Editing a minibinder against phosphopantetheine adenylyltransferase

The target is phosphopantetheine adenylyltransferase from Lactobacillaceae, an enzyme of coenzyme A biosynthesis.

Target sequence: MTKAVFPGSFDPLTNGHLDIINRASRLFDHLVVVVGYNNQKKSWIDVNKRVDLIQRSVDRLTNVSVLSTTGLIVDLMEQIDAQVIIRGVRNTNDFDAEKSLANFNRQLGSDIDTVLIPTTTNFESLSSTRVRELYHFKKSVKNYVPQPVFDFINEKRGLDEK

Starting binder, 82 residues: MAKIYQMSIKDYLKKKEVENPEEILKKLKEELEEFAEKHGPDSKNVFKFEVKTKDGKIHKVAMVADPDDFFDDFDSDFSVED

The predicted pose of the binder on its target:
Amino acid sequence: MTKAVFPGSFDPLTNGHLDIINRASRLFDHLVVVVGYNNQKKSWIDVNKRVDLIQRSVDRLTNVSVLSTTGLIVDLMEQIDAQVIIRGVRNTNDFDAEKSLANFNRQLGSDIDTVLIPTTTNFESLSSTRVRELYHFKKSVKNYVPQPVFDFINEKRGLDEK
Amino acid sequence: MAKIYQMSIKDYLKKKEVENPEEILKKLKEELEEFAEKHGPDSKNVFKFEVKTKDGKIHKVAMVADPDDFFDDFDSDFSVED
């Protein structure tokens, strides 16, 4: 049985992230989406809400679960018996960066494998940062985020405008 | 053995009482901004550097800066030679 983790901030979760999750869920027996957070940093969306939104976005995937962590991925992976880190790559620069980190880990004797999943072409310019920019400029985020995230952002937009 | 993190590099440098953390953060910010200018704001970059902790030990660090996670505190994936 193979278990993989997909770490990130997901602030917010995007359709690019969801595409990677869907594809990884078909490649591994279990996938754990790991929300990283820093208690000393203010995020755009609270970590508990980010976990909830991801849960709602992947609820049809029976082999996907969502956890949060404050930093040390190796300890979490040992606790949940996970062997693979999944990273998304959008372009050649992403690939080079992620390969370099994976090689560093292997040279240090890590038994953990890194699997790189290329994004589809229509998601290469999609990021949480792009979504936050669209929100800031009062632009629609439709088509960029899963429905639970879209609904939350619209609710947030209504509250912020009041 | 590699210690693999998903957290703020700034918080890591503070927790380990790394020598000259402000200088390290300034250099990382400058390199990331230069990289983003050349390759676009959504591309990941990798940084390899050394840090010296209070006990005098030197640790190698490899850090992937993902603009998607980037705020003022440099949230990133990084590994440290322990």

The site includes a helical face of the target running from Asn93 to Leu108, with Ala97, Leu101 and Phe104 along it, and the segment from Gly71 to Val74. Around these lie polar and basic residues, among them Ser9, Lys41, Arg87 and Arg90. The binder meets the site with a four-stranded sheet and adjoining helices and loops.

All structures and effects on binding here come from computational prediction, and none has been measured. Each candidate is made from the template, meaning the best design so far, and replaces it only if predicted to be better.

1. The predicted affinity conferred by leucine in place of the binder's Asp69 trails that of the template. The aspartate, in the third helix, hydrogen bonds to target Ser9, including its backbone. Leucine lies against Gly8 and Ser9 but cannot accept a hydrogen bond, and nonpolar contact seems a poor exchange at this small polar loop.

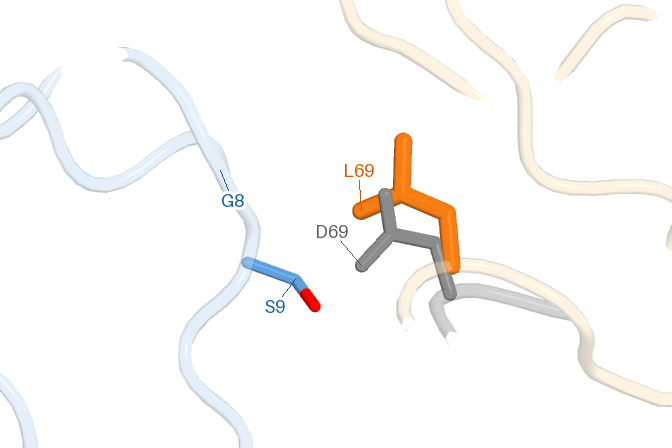
Leucine in place of Asp69 beside target Gly8 and Ser9, with the old side chain gray, the new one orange and target residues blue, as in all the close-ups. These views use one predicted model apiece and draw its polar contacts as dashes; the text follows the consensus of the predictions, so the two can differ.

2. Here phenylalanine in place of Lys60, together with aspartate in place of Val61, sharply lowers predicted binding. In the template's third strand, Lys60 rests on target Phe104 and Val61 only grazes it. The candidate has no reliable docked position, so its contacts cannot be read. Aspartate is a poor strand former and may unsettle the sheet, but either edit could be responsible.

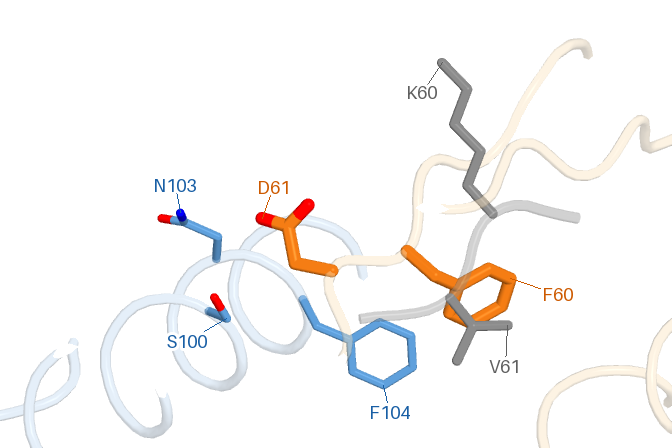
Phenylalanine and aspartate in place of Lys60 and Val61, with target Ser100, Asn103 and Phe104.

3. Should arginine be put in place of Glu81, recognition of the target is expected to deteriorate greatly. The glutamate, near the end of the fourth strand, lies against target Leu108, and with arginine the binder cannot be placed with confidence. Reversing the charge might disturb the binder's own sheet, but the known contact does not explain so large a loss.

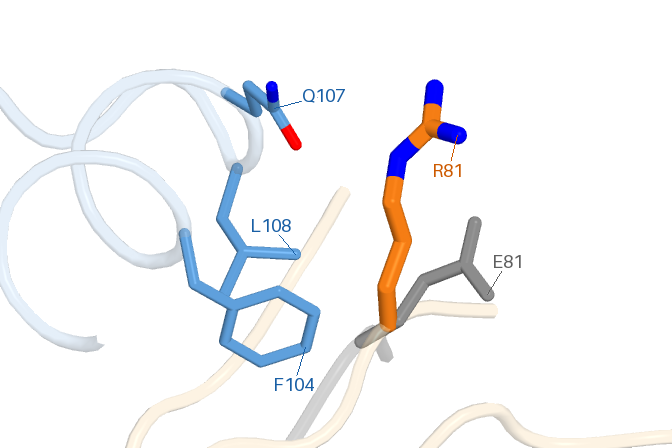
Arginine in place of Glu81, near target Phe104, Gln107 and Leu108.

4. Predicted affinity with leucine in place of Met1 and asparagine in place of His39 turns out far lower. Met1 only brushes target Leu108, while His39, in the second helix, leans on target Asn93. No dependable arrangement of the complex emerges, and these modest contacts say little about why, or about which edit matters.

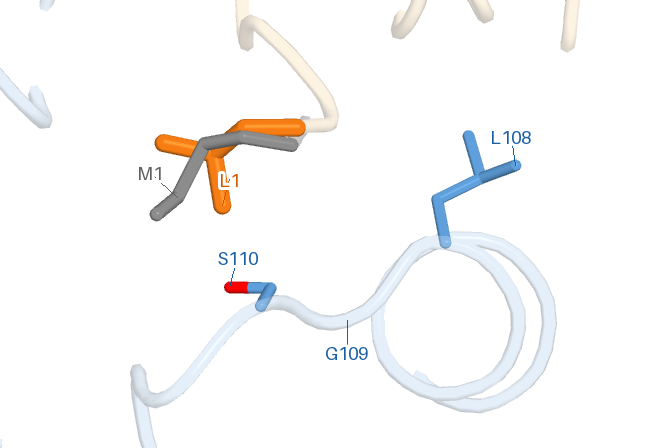
Leucine in place of Met1, near target Leu108, Gly109 and Ser110.

5. The computed affinity conferred by glutamate in place of Asp69 falls short of the template's. Glutamate keeps the charge and still touches target Ser9, yet loses the hydrogen bonding, just as leucine does. This suggests that charge is not enough, and that the shorter aspartate puts its carboxylate where the loop can use it.

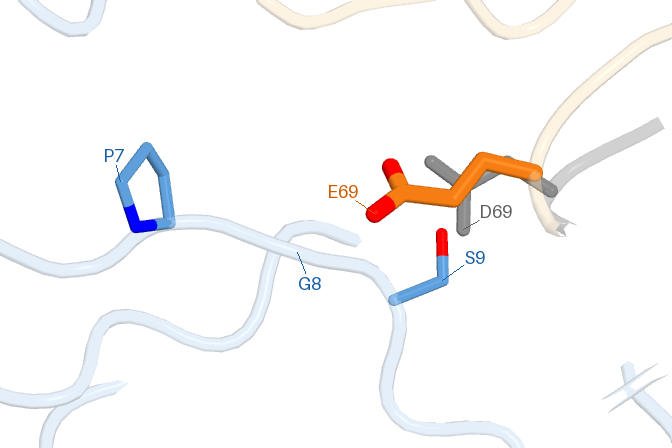
Glutamate in place of Asp69, beside target Pro7, Gly8 and Ser9.

6. Here glutamine in place of Lys48 lowers predicted binding. The lysine reaches from the second strand to hydrogen bond with target Ser100, whereas the shorter glutamine only skims Ser100 and Phe104. Farther off, binder Gln6 loses its backbone bond to Gly71 and its contact with Ile73, so the cost may not be purely local.

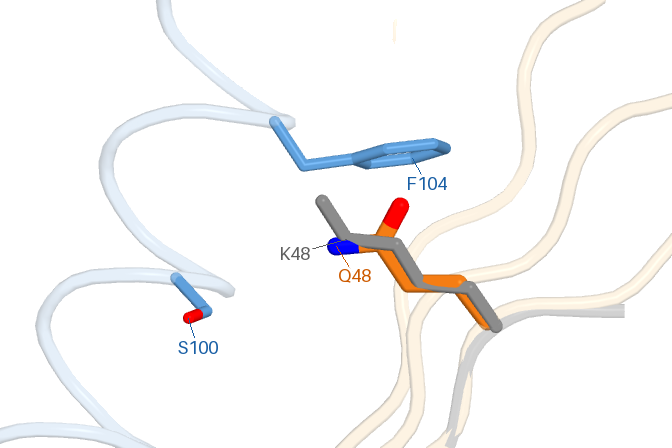
Glutamine in place of Lys48, with target Ser100 and Phe104.

7. With asparagine in place of Ile4 and glutamate in place of Asp11, recognition is expected to deteriorate severely. Ile4, in the first strand, pairs its backbone with target Ile73 and sets its side chain among Val74, Ile85 and Asn105. Binder Asp11 hydrogen bonds to Asn38. The candidate finds no trustworthy binding position. A small amide in that largely hydrophobic pocket is a plausible cause, though the edits are not tested apart.

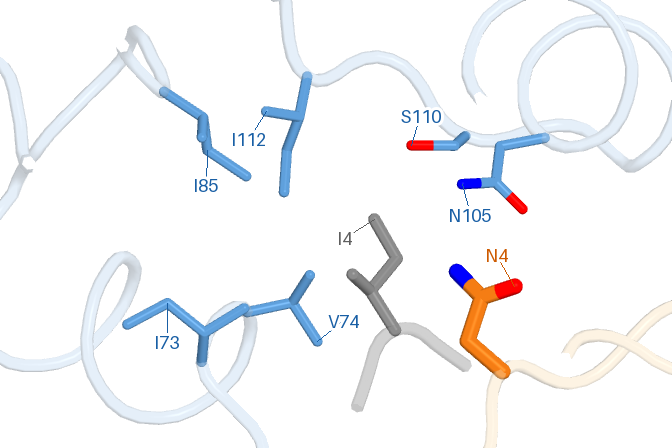
Asparagine in place of Ile4, among target Ile73, Val74, Ile85 and Asn105.

8. Predicted affinity following glutamate in place of Lys48 and aspartate in place of Phe71 turns out lower. Binder Phe71 lies against target Lys41, and the aspartate keeps that contact while adding a salt bridge. Glu48, however, gives up the bond to Ser100 and makes no lasting contact. Together with candidate 6, this hints that the reach of lysine is useful, although losing the phenylalanine ring may also cost something.

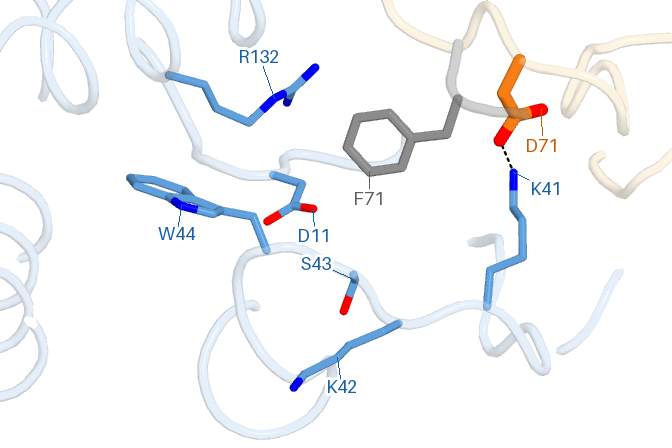
Aspartate in place of Phe71, near target Lys41, Lys42 and Arg132.

9. The predicted affinity conferred by tyrosine in place of Ile4 and phenylalanine in place of Val46 exceeds that of the template. Tyr4 keeps the backbone bond to target Ile73 and the contact with Ile85, trading side-chain contact with Val74 and Asn105 for Ile73 and Leu101. Phe46, in the second strand, covers Ala97 and Ser100 as valine does, and also reaches Leu101. Binder Lys48 gives up its Ser100 bond and settles on Phe104. The rings probably bury the hydrophobic surface around Leu101 more fully, though the credit cannot be divided. Both edits enter the template.

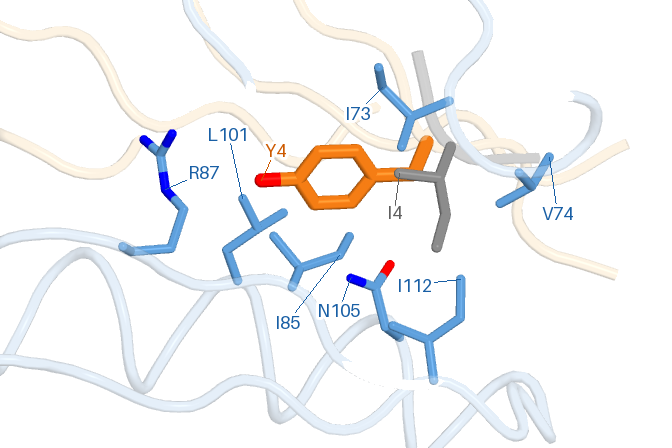
Tyrosine in place of Ile4, among target Ile73, Val74, Ile85 and Leu101.

10. Here methionine in place of Gln6 lowers predicted binding. In the current template, this first-strand glutamine touches target Pro7, Gly8 and Ile73, and its backbone bonds to Gly71. Methionine keeps all but the Ile73 contact. Binder Met7 also leaves Gly71, and Asp68 loses its backbone bond to Thr129. The polar amide may seat this strand better than a thioether does.

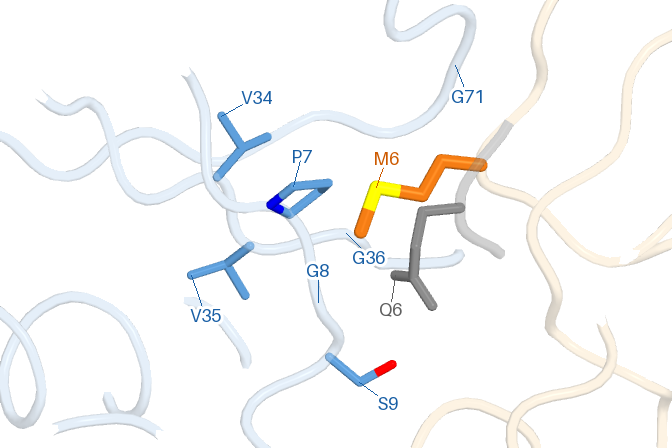
Methionine in place of Gln6, near target Pro7, Gly8 and Gly71.

11. Should leucine be put in place of Met7 and valine in place of Ala62, recognition is predicted to deteriorate badly. Leu7 loses methionine's contact with target Gly71, while Val62, in the third strand, adds Leu101 to alanine's contact with Phe104. More telling, the backbone bonds from binder Tyr4 to Ile73 and from Gln6 to Gly71 disappear. Either leucine fits poorly or valine props the sheet away from the target, and the lost strand pairing probably outweighs the added packing.

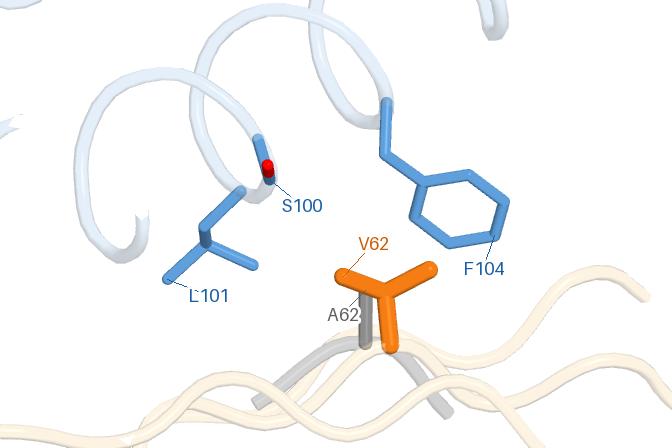
Valine in place of Ala62, facing target Ser100, Leu101 and Phe104.

12. Predicted affinity with glutamate in place of Ser43 turns out lower. This loop serine hydrogen bonds to target Asn91 and Asn93, and glutamate holds on to Asn93 alone. Elsewhere, binder His39 leaves Asn93 and Lys48 leaves Phe104. A small hydroxyl seems to suit this spot better than a long acid, particularly with the target's Asp94 close by.

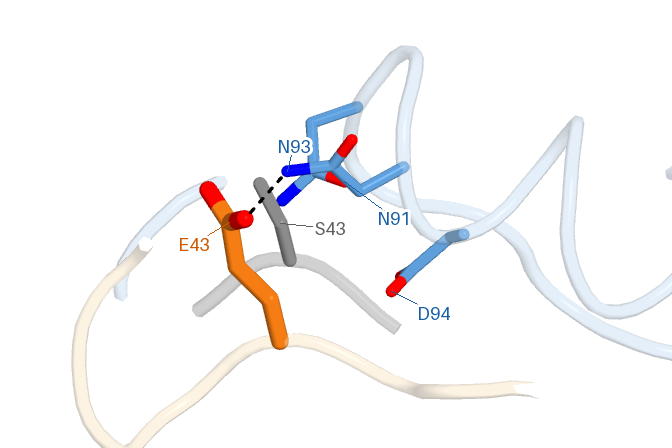
Glutamate in place of Ser43, beside target Asn91, Asn93 and Asp94.

13. The predicted affinity conferred by methionine in place of Phe35 and histidine in place of Asp73 roughly equals that of the template. Met35, in the second helix, loses the ring's contact with target Asn93, and the loop residue at 73 shifts from target Lys41 to Lys42. Binder Gln6 gains a hydrogen bond to the Gly8 backbone, while Met7 leaves Gly71. These changes may be minor or may cancel, and neither edit is kept.

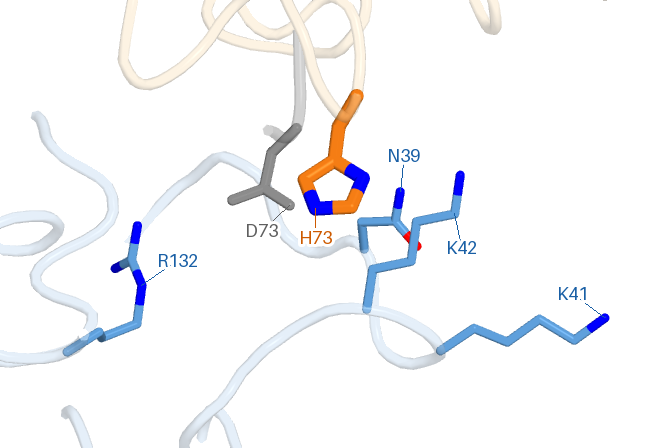
Histidine in place of Asp73, near target Asn39, Lys41 and Lys42.

14. Here tryptophan in place of Phe35 raises predicted binding. The larger ring rests on target Asn93 as before, and binder His39 loses its contact there. The gains appear in the following loop, where binder Asp42 forms a salt bridge with Arg90 and a backbone hydrogen bond to Asn91. The indole may therefore help indirectly, by positioning that loop. Trp35 joins the template.

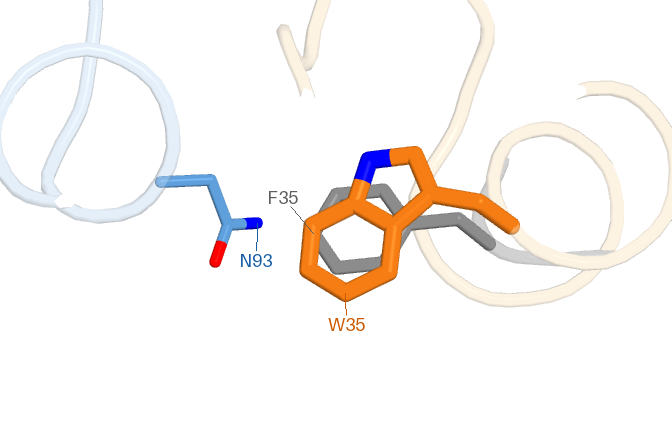
Tryptophan in place of Phe35, against target Asn93.

15. With leucine in place of Val64, recognition is expected to deteriorate markedly. From the third strand, both side chains touch target Ala97, Glu98 and Leu101, so the added bulk reaches nothing new. Meanwhile binder Asp42 loses its newly gained links to Arg90 and Asn91, and Ser43 no longer sits snugly on Asn93. Valine presumably fills the space already, and leucine displaces the neighboring loop.

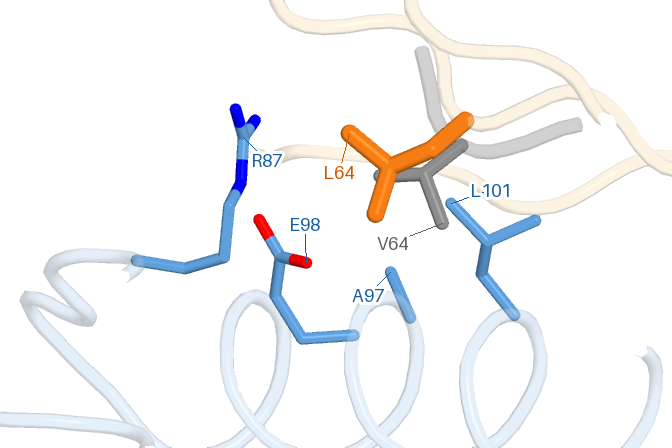
Leucine in place of Val64, facing target Ala97, Glu98 and Leu101.

16. Predicted affinity following leucine in place of Val64, now with glutamate in place of Phe74, turns out far lower. Binder Phe74 is a loop residue with no persistent target contact, and glutamate there forms a salt bridge with Arg132. Leu64 touches the same residues as before, and the same Asp42 and Ser43 contacts vanish. Since leucine alone reproduces that pattern, it is the likely cause, and the peripheral salt bridge does not compensate.

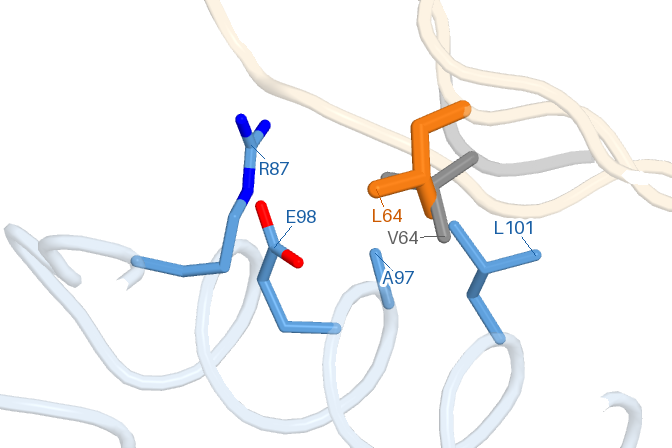
Leucine in place of Val64, with target Arg87, Ala97, Glu98 and Leu101.

17. The predicted affinity conferred by methionine in place of Gln6, this time alongside Trp35, trails that of the template. Methionine keeps glutamine's contacts with target Pro7, Gly8 and Ile73 and adds Gly36, but the hydrogen bonds to the backbones of Gly8 and Gly71 are gone. A loss on two different templates supports the idea that this glycine-rich corner prefers a polar side chain.

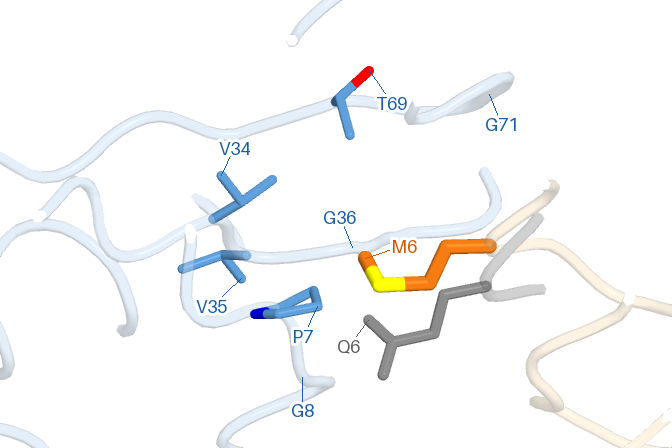
Methionine in place of Gln6, near target Pro7, Gly8, Gly36 and Gly71.

18. Here valine in place of Ser79 raises predicted binding. The serine, in the fourth strand, touches target Phe104 and hydrogen bonds to Asn105. Valine gives up that bond and nestles against Leu101, Phe104 and Asn105. Elsewhere, binder Lys3 meets Leu72 and Asp42 gains a salt bridge with Arg130. A β-branched nonpolar residue suits both a strand and this hydrophobic patch, which probably repays the lost bond. Val79 is carried forward.

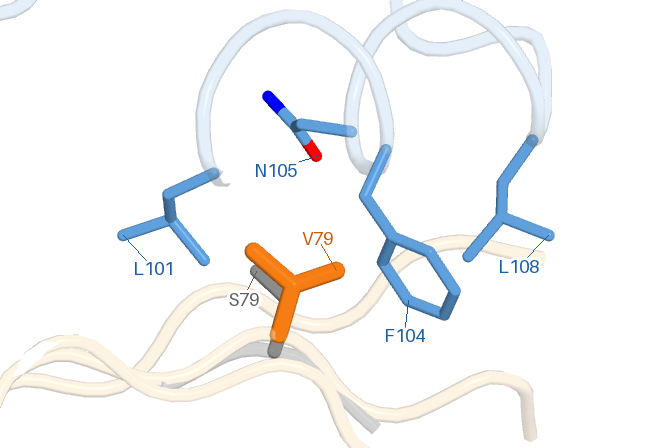
Valine in place of Ser79, against target Leu101, Phe104 and Asn105.

The best design overall is candidate 18, which differs from the start by Tyr4, Trp35, Phe46 and Val79. It is predicted to bind far better than the starting binder, and its interface is modelled with confidence.

Final sequence: MAKYYQMSIKDYLKKKEVENPEEILKKLKEELEEWAEKHGPDSKNFFKFEVKTKDGKIHKVAMVADPDDFFDDFDSDFVVED

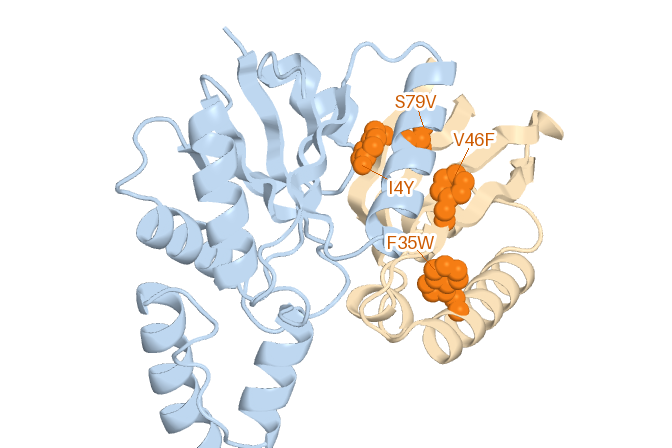
The whole final complex, with the target pale blue, the binder pale orange and the side chains that differ from the start as orange spheres.

For this target, the predictions favor fitted nonpolar cover over Leu101 and Phe104. On the binder, that means aromatic rings at 4 and 46, which are supported as a pair, and valine at 64 and 79. Alanine at 62 and the long lysine chains at 48 and 60 complete the cover of Phe104. The first strand should keep its backbone pairing with target Gly71, Ile73 and Val74, with glutamine preferred to methionine at 6.

Around that core, the predictions favor well-placed polar groups. Binder Asp42 and Ser43 engage the target from Arg90 to Asn93, apparently helped by tryptophan at 35, and Lys44 pairs with Glu98. Binder Asp66, Asp68, Asp75 and Asp77 meet target Arg90, Arg130, Lys41 and Arg87, respectively, though these pairs are not tested directly. Aspartate is preferred at 69 on the starting template, even though its Ser9 contact is absent from the final model.

The edits to avoid, by these predictions, are leucine at 64, glutamate at 43, glutamine at 48, arginine at 81 and anything that unpairs the first strand. An added salt bridge or nonpolar contact is not expected to help if contacts that seat the sheet and its loops are lost along the way.